# Nanobody designs against an aphid SUMO protein

The starting design was a 118-residue nanobody set against a basic face of the small ubiquitin-related modifier (SUMO) from Aphidinae. All structures and outcomes here were computed, and none was tested by experiment. Numbering runs sequentially along each chain rather than by an antibody scheme.

Target: MAVVKSDAHEKINLKVLSQNNAVVQFKIKKHAYLKKLMNAYCERSGLAMGTVRFRYNGQVISEADTPSSLDMEEGDTIEVYQQQTGGQNIFLDYY

Starting design: QVKLEESGGGLVQAGGSLRLSCAASGSVSSIDTVGWFRQAPGKEREFVADIYLSDGRTYYADSVKGRFTIYRDNYKNTVYLQMNSLKPEDTAVYYCNADDKTGELSYWGQGTQVTVSS

Folding the sequences together gives this model.
């Protein structure tokens, strides 16, 4: 039997790149919600989902996006960033 | 661990119908997706249909749209593939496949033969 890859849209490999240059690789169906990948990454990394953002080509990925909806290809990279938190200003220099 | 067992294959004349069953046992609460693939002699295994257990969303290969329906039985941990208007080109071994919720584990059944004669 000749080994010819089918036109499988079923799964592609994606890389998740952290700010410290660590990479975790995921294999995911092209029609699966990316929240599956994001949840799996957070679980493996000990992170709460609400503390990070995932971006593809500079755009924040929503949980309802899929590899197909974002036109992702085999070997593409998703970047994960710590969610920016607001600060409080305390003005204590008045007498 | 999840085990998958297919049944319902057989010989049928063109234009006929069959219903395949995929019964899951073991740690079935860990599964998020169940689907069917098929492999004809001399060809690569190809996707047929899948269903997401959380919300019932389904996806079909173009070659089977309108003829095949995937659905589940909420009470039996079983997913069905209703195959109508069968054609000789649907002849293949049909495999049940399940993916877990993390995406790291994938399970396969042993396959069930479907033969469609003209």
């Amino acid at each position: 039997m000749a080994v010819v890859k089918s036109d499988a849209h079923e799964k592609i490999n994606l890389k998740v790149l952290s700010q410290n240059n660590a990479v975790v690789q995921f294999k995911i169906k092209k029609h699966a919600y990316l929240k599956k990948l994001m949840n799996a990454y957070c679980e493996r990394s000990g992170l709460a989902m609400g503390t990070v953002r995932f971006r593809y080509n500079g755009q924040v990925i929503s949980e309802a996006d899929t590899p197909s909806s974002l036109d992702m290809e085999e070997g593409d990279t998703i970047e994960v960033y710590q969610q920016q938190t607001g600060g409080q200003n305390i003005f204590l220099d008045y007498y | 661990q999840v085990k998958l067992e297919e049944s319902g294959g057989g010989l049928v004349q063109a234009g006929g119908s069959l219903r395949l069953s995929c019964a899951a046992s073991g740690s079935v609460s860990s599964i998020d997706t169940v689907g069917w693939f098929r492999q004809a002699p001399g060809k690569e295994r190809e996707f047929v249909a899948d269903i997401y257990l959380s919300d019932g969303r389904t996806y079909y290969a173009d070659s089977v749209k309108g003829r095949f329906t995937i659905y589940r039985d909420n009470y039996k941990n079983t997913v069905y593939l209703q195959m109508n208007s069968l054609k000789p080109e649907d002849t293949a071994v049909y495999y049940c496949n399940a993916d877990d919720k993390t995406g790291e584990l994938s399970y396969w059944g042993q396959g069930t033969q479907v033969t469609v004669s003209s």

In CDR1, Asp32 formed a salt bridge with target Lys36. CDR2 covered a target loop, His31 to Tyr33, using Tyr52, Arg57 and Tyr59, while its Asp50 paired with target Lys29. In CDR3, Asp99 bridged target Lys11 and Lys29, the Asp100 backbone hydrogen-bonded to target Lys36, and Glu104 paired with target Arg44. Each variant was built on and compared with the working design, the best up to that point.

## 1. K101E/G103I

K101E/G103I lowered predicted affinity. Both CDR3 residues had only grazed the target near Lys36. The variant could not be placed reliably, so contacts did not explain the loss.

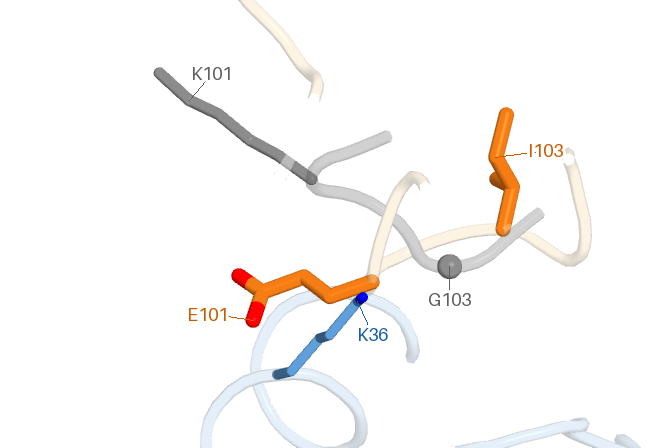
K101E/G103I laid onto the earlier pose near target Lys36, with old side chains gray, new ones orange and target residues blue. Throughout, dashed lines are the polar contacts of just the one model drawn; only those that persist from model to model count as bonds in the text.

## 2. Y52R/T102S/S106G

Y52R/T102S/S106G came out far behind in the prediction. Binder Tyr52 had packed against and hydrogen-bonded to target His31 and Ala32, whereas Thr102 and Ser106 were peripheral. No dependable pose emerged, but trading that ring for a positive charge near target Lys29 was a plausible cause.

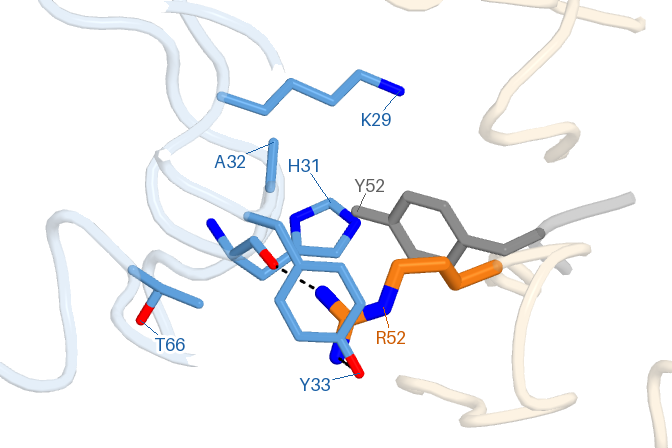
Y52R with target Lys29, His31, Ala32, Tyr33 and Thr66.

## 3. E104D

E104D left predicted affinity about the same, and was not kept. The shorter CDR3 acid lost the salt bridge to target Arg44, suggesting that this pair contributed little in the starting pose.

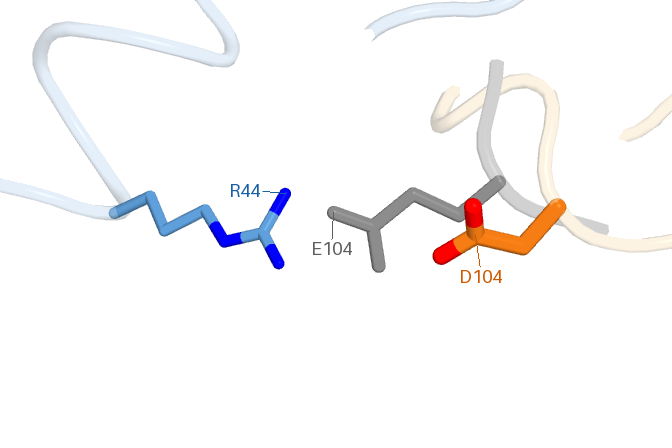
E104D with target Arg44.

## 4. Y52R/N97D

With Y52R/N97D, predicted affinity was much lower. Binder Asn97 had only brushed target Lys29, and the variant's pose was uncertain. A second large loss involving Y52R pointed toward the tyrosine's value, although that edit was never isolated.

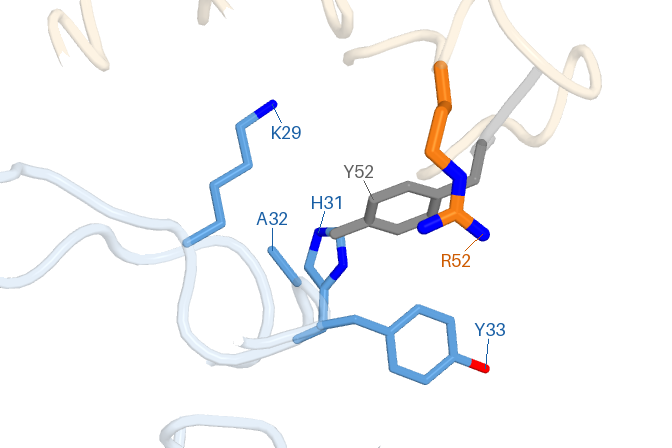
Y52R with target Lys29, His31, Ala32 and Tyr33.

## 5. D99E/G103I/E104D

D99E/G103I/E104D came out ahead in the prediction and became the working design. The pose shifted, and binder Ile103 packed against target Phe26, Lys36 and Ala40, giving nonpolar contact that glycine could not. Glu99 bridged target Lys11 and Lys36 and lay against Lys29. Asp104 paired with target Arg44, and Asp55 gained a hydrogen bond to target Tyr33. Since G103I had also appeared in design 1 and E104D alone was neutral, the gain may have depended on the combination.

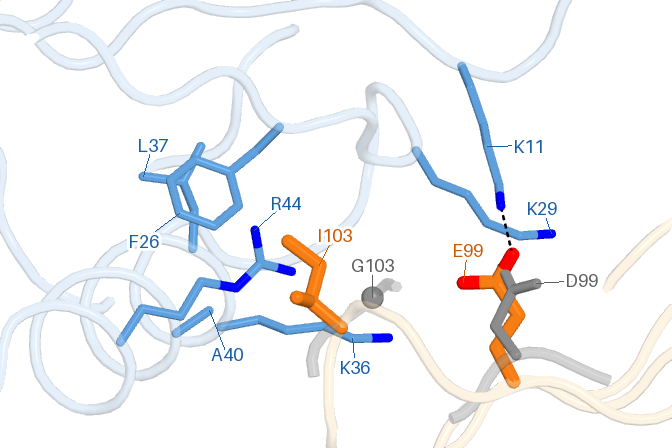
G103I and D99E with target Lys11, Phe26, Lys29, Lys36, Ala40 and Arg44.

## 6. D55L

Predicted affinity fell with D55L. Leucine could not keep the CDR2 hydrogen bond to target Tyr33 and hardly reached the ring. Other CDR2 contacts formed, but binder Glu99 lost its bridge to target Lys11 and Ile103 left target Lys36. The polar bond may have helped seat the whole binder.

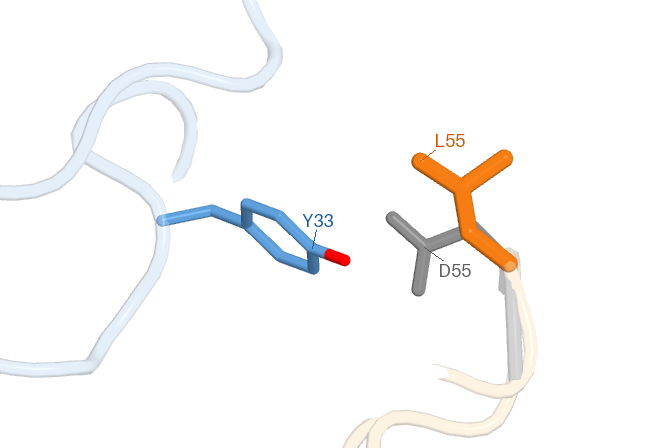
D55L beside target Tyr33, with the old binder laid onto the new pose.

## 7. S54E

S54E raised predicted affinity and was carried forward. The CDR2 serine had only skimmed target Tyr33, while the longer, charged glutamate reached target Lys35. That new salt bridge was the likely source of the gain.

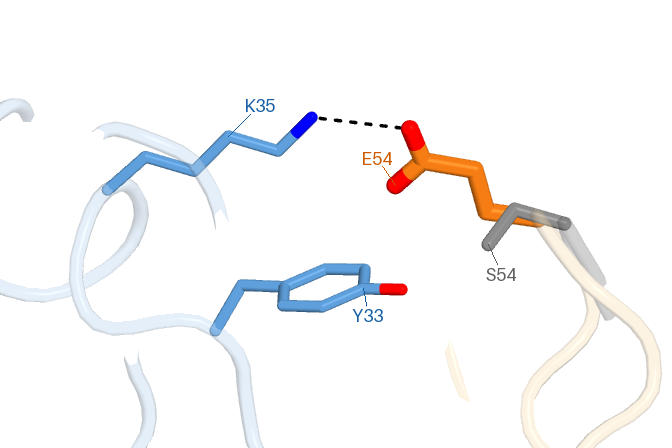
S54E with target Tyr33 and Lys35.

## 8. D50S/D100R

D50S/D100R fell far behind in the prediction. Binder Ser50 gave up the salt bridge to target Lys29, which Glu99 took over as the pose moved. Arg100 kept the backbone bond to target Lys36. Removing two acids and adding a base probably suited this positive surface poorly.

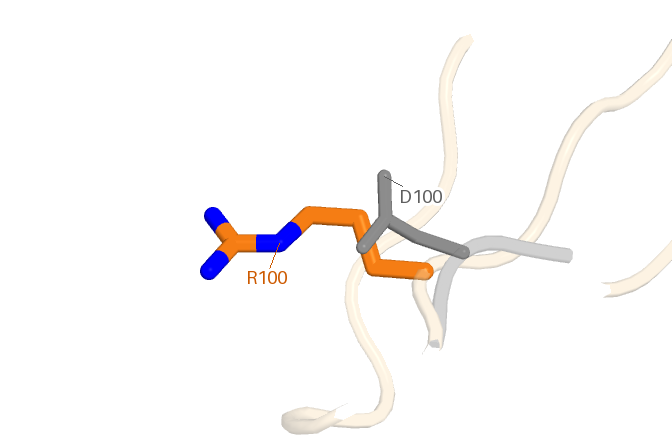
D100R, with no target residue close enough to be drawn.

## 9. D55V/R57L/Y59T

Predicted affinity dropped sharply for D55V/R57L/Y59T. Binder Asp55 and Arg57 had hydrogen-bonded to target Tyr33 and the His31 backbone, respectively, and Tyr59 had rested on His31. No reliable pose remained, but valine and leucine side chains could not have supplied those bonds.

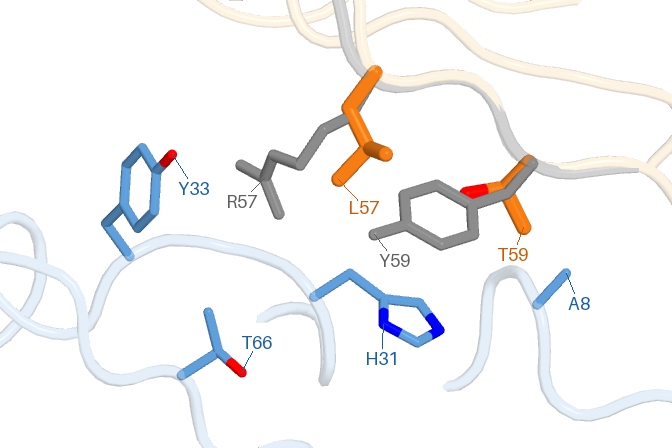
R57L and Y59T laid onto the earlier pose, with target Ala8, His31, Tyr33 and Thr66.

## 10. D50E/R57H/Y59M

D50E/R57H/Y59M also gave much lower predicted affinity. It altered three CDR2 residues that had held target Lys29, His31 and Tyr33. Reach and shape may have mattered there, though the uncertain pose left the cause open.

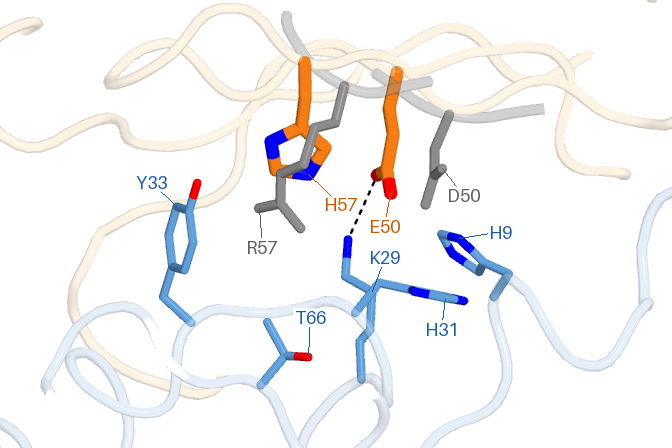
R57H and D50E with target His9, Lys29, His31, Tyr33 and Thr66.

## 11. D32R/Y59K/D104P

The prediction put D32R/Y59K/D104P far behind. Binder Asp32 had paired with target Lys36 and Tyr59 had covered target His31, while Asp104 only grazed target Lys27 at this stage. The variant had no settled placement, but repulsion from the added positive charges was plausible.

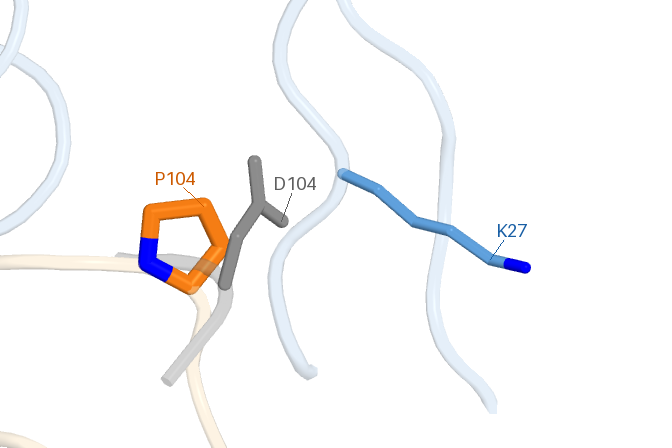
D104P laid onto the earlier pose near target Lys27.

## 12. Y59T/D100Y/T102E

For Y59T/D100Y/T102E, predicted affinity was far lower. The edits removed the binder's ring against target His31 and changed two CDR3 residues near target Lys36. Without a trustworthy pose, their effects could not be separated.

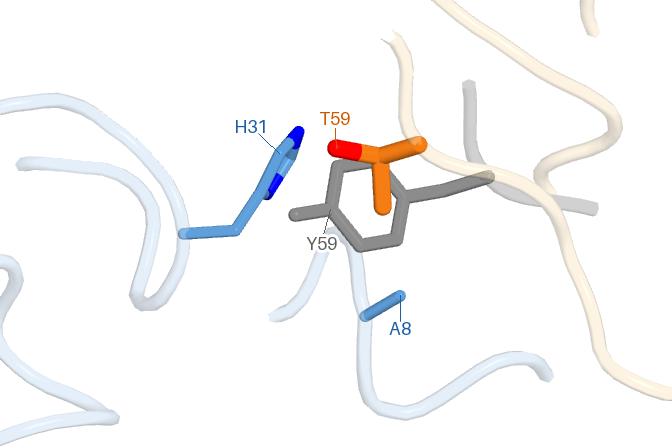
Y59T with target Ala8 and His31.

## 13. T33D/T102R

T33D/T102R came out ahead in the prediction and became the working design. In CDR1, Asp33 turned a glancing contact with target Lys29 into packing and a salt bridge. Binder Asn97 gained a hydrogen bond to the same lysine, and Ile103 extended its packing to target Ile28 and Leu37. Arg102, like the threonine before it, scarcely met target Lys36. The contacts suggested T33D as the main contributor, though it was not tried alone.

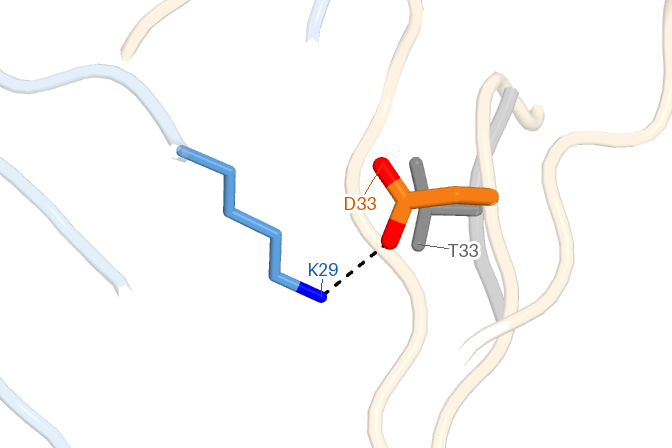
T33D with target Lys29.

## 14. E54Y/D100F/I103L

E54Y/D100F/I103L had lower predicted affinity. Binder Leu103 packed against the same residues as isoleucine, and Phe100 preserved the backbone bond to target Lys36. However, Tyr54 lost the bridge to target Lys35, and Asn97 lost its bond to target Lys29. These losses may have outweighed a new salt bridge from binder Arg102 to target Glu43.

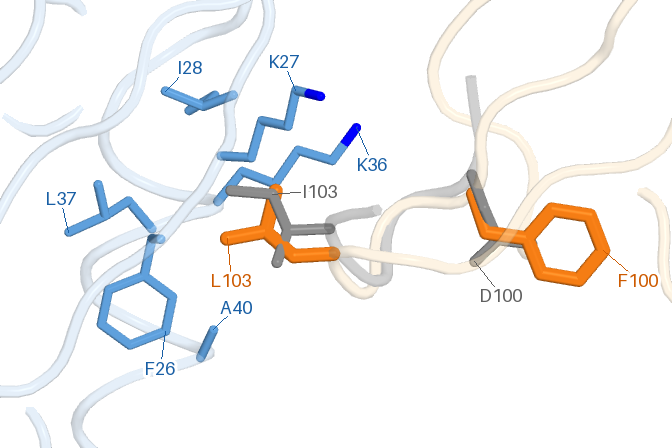
I103L and D100F with target Phe26, Lys27, Ile28, Lys36, Leu37 and Ala40.

## 15. R57K

R57K lowered predicted affinity sharply. Lysine kept the charge but lost the hydrogen bond to the target His31 backbone and most contact with target Tyr33. The pose shifted, and binder Asp104 parted from target Arg44. Arginine's flat guanidinium group, able both to donate bonds and to lie against a ring, seemed to be what counted.

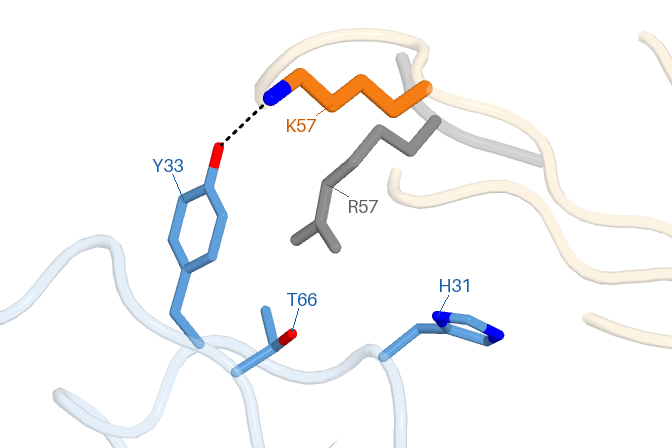
R57K with target His31, Tyr33 and Thr66.

## 16. E99D/I103G/D104E

E99D/I103G/D104E, which reversed design 5, came out far behind in the prediction. In a shifted pose, both binder acids still made salt bridges, but Gly103 lost the packing against target Phe26, Ile28, Lys36, Leu37 and Ala40. Vacating this largely hydrophobic patch was the likeliest cause.

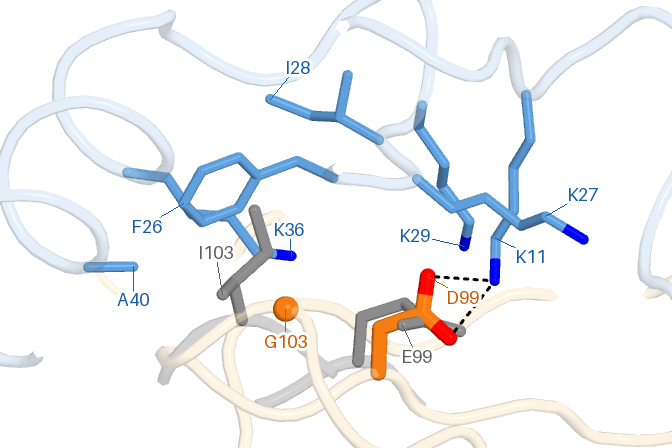
I103G and E99D with target Lys11, Phe26, Ile28, Lys29, Lys36 and Ala40.

## 17. D50E/Y59Q/I103D

Predicted affinity was much lower with D50E/Y59Q/I103D. Binder Glu50 still paired with target Lys29, and Gln59 still met target His31. As the pose moved, Asp103 retained only target Phe26 from the patch and paired with target Arg44 in place of Asp104. A carboxylate was probably a poor substitute for the hydrophobic packing.

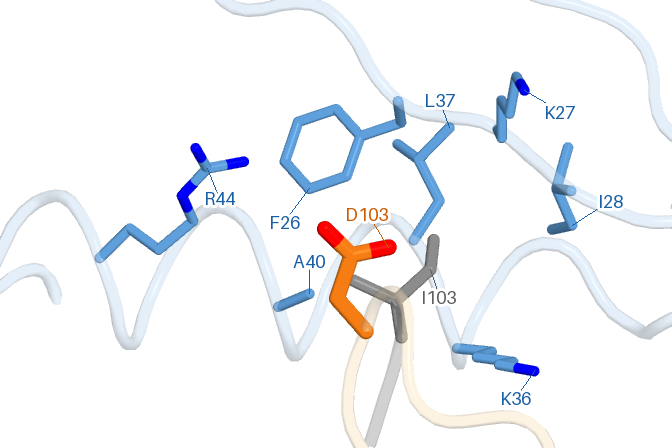
I103D with target Phe26, Ile28, Lys36, Leu37, Ala40 and Arg44.

## 18. E99D/I103D

E99D/I103D ended far behind in the prediction. Binder Asp99 bridged target Lys11 and Lys29, but Asp103 only brushed target Lys36. The binder shifted, and Asp104 swapped target Arg44 for Lys11, while the hydrogen bonds from Tyr52 and Asn97 disappeared. Salt bridges again seemed unable to compensate for the uncovered patch.

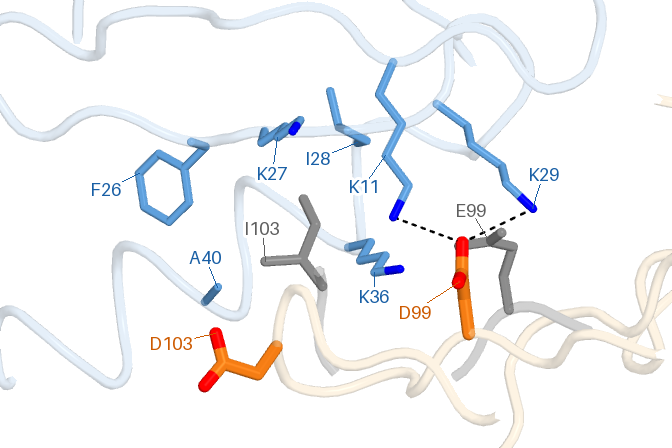
I103D and E99D with target Lys11, Phe26, Ile28, Lys29, Lys36 and Ala40.

## The overall best design

Design 13 was the best, carrying T33D/S54E/D99E/T102R/G103I/E104D. Its predicted affinity was far higher than the starting design's, with moderate confidence in the modelled interface.

Final design: QVKLEESGGGLVQAGGSLRLSCAASGSVSSIDDVGWFRQAPGKEREFVADIYLEDGRTYYADSVKGRFTIYRDNYKNTVYLQMNSLKPEDTAVYYCNAEDKRIDLSYWGQGTQVTVSS

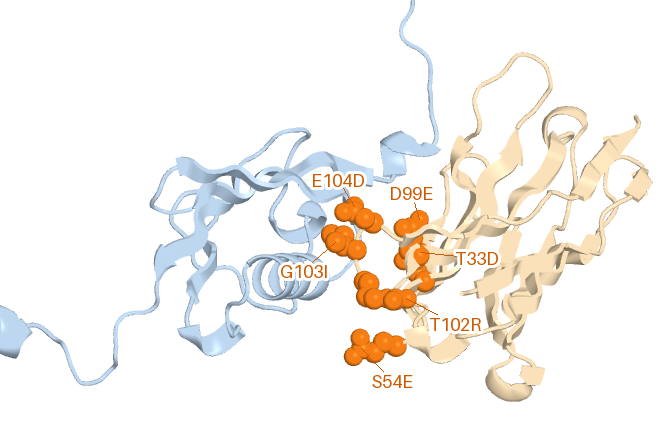
The final complex, with the target pale blue, the binder pale orange and side chains that differ from the start as orange spheres.

## What this target wants

The predictions favored acids placed against the target's basic residues: binder Asp32 at Lys36, Asp33 and Asp50 at Lys29, Glu54 at Lys35, and Glu99 at Lys11. Asp104 paired with target Arg44, though that bridge came and went.

They also favored a branched hydrophobic residue at binder position 103, covering the patch around target Phe26, Ile28, Leu37 and Ala40. Isoleucine served there alongside Glu99 and Asp104, and leucine made the same contacts in a design that came out behind.

On the target's His31 to Tyr33 loop, the predictions favored keeping binder Tyr52, Asp55, Arg57 and Tyr59. Single edits supported Asp55 and Arg57 directly, while the tyrosines were only changed in combinations. The changes to avoid were glycine or aspartate at binder position 103, loss of CDR2's hydrogen bonds and rings, and new positive charges at binder positions 32, 52, 59 or 100, each seen only in combinations that fell far behind.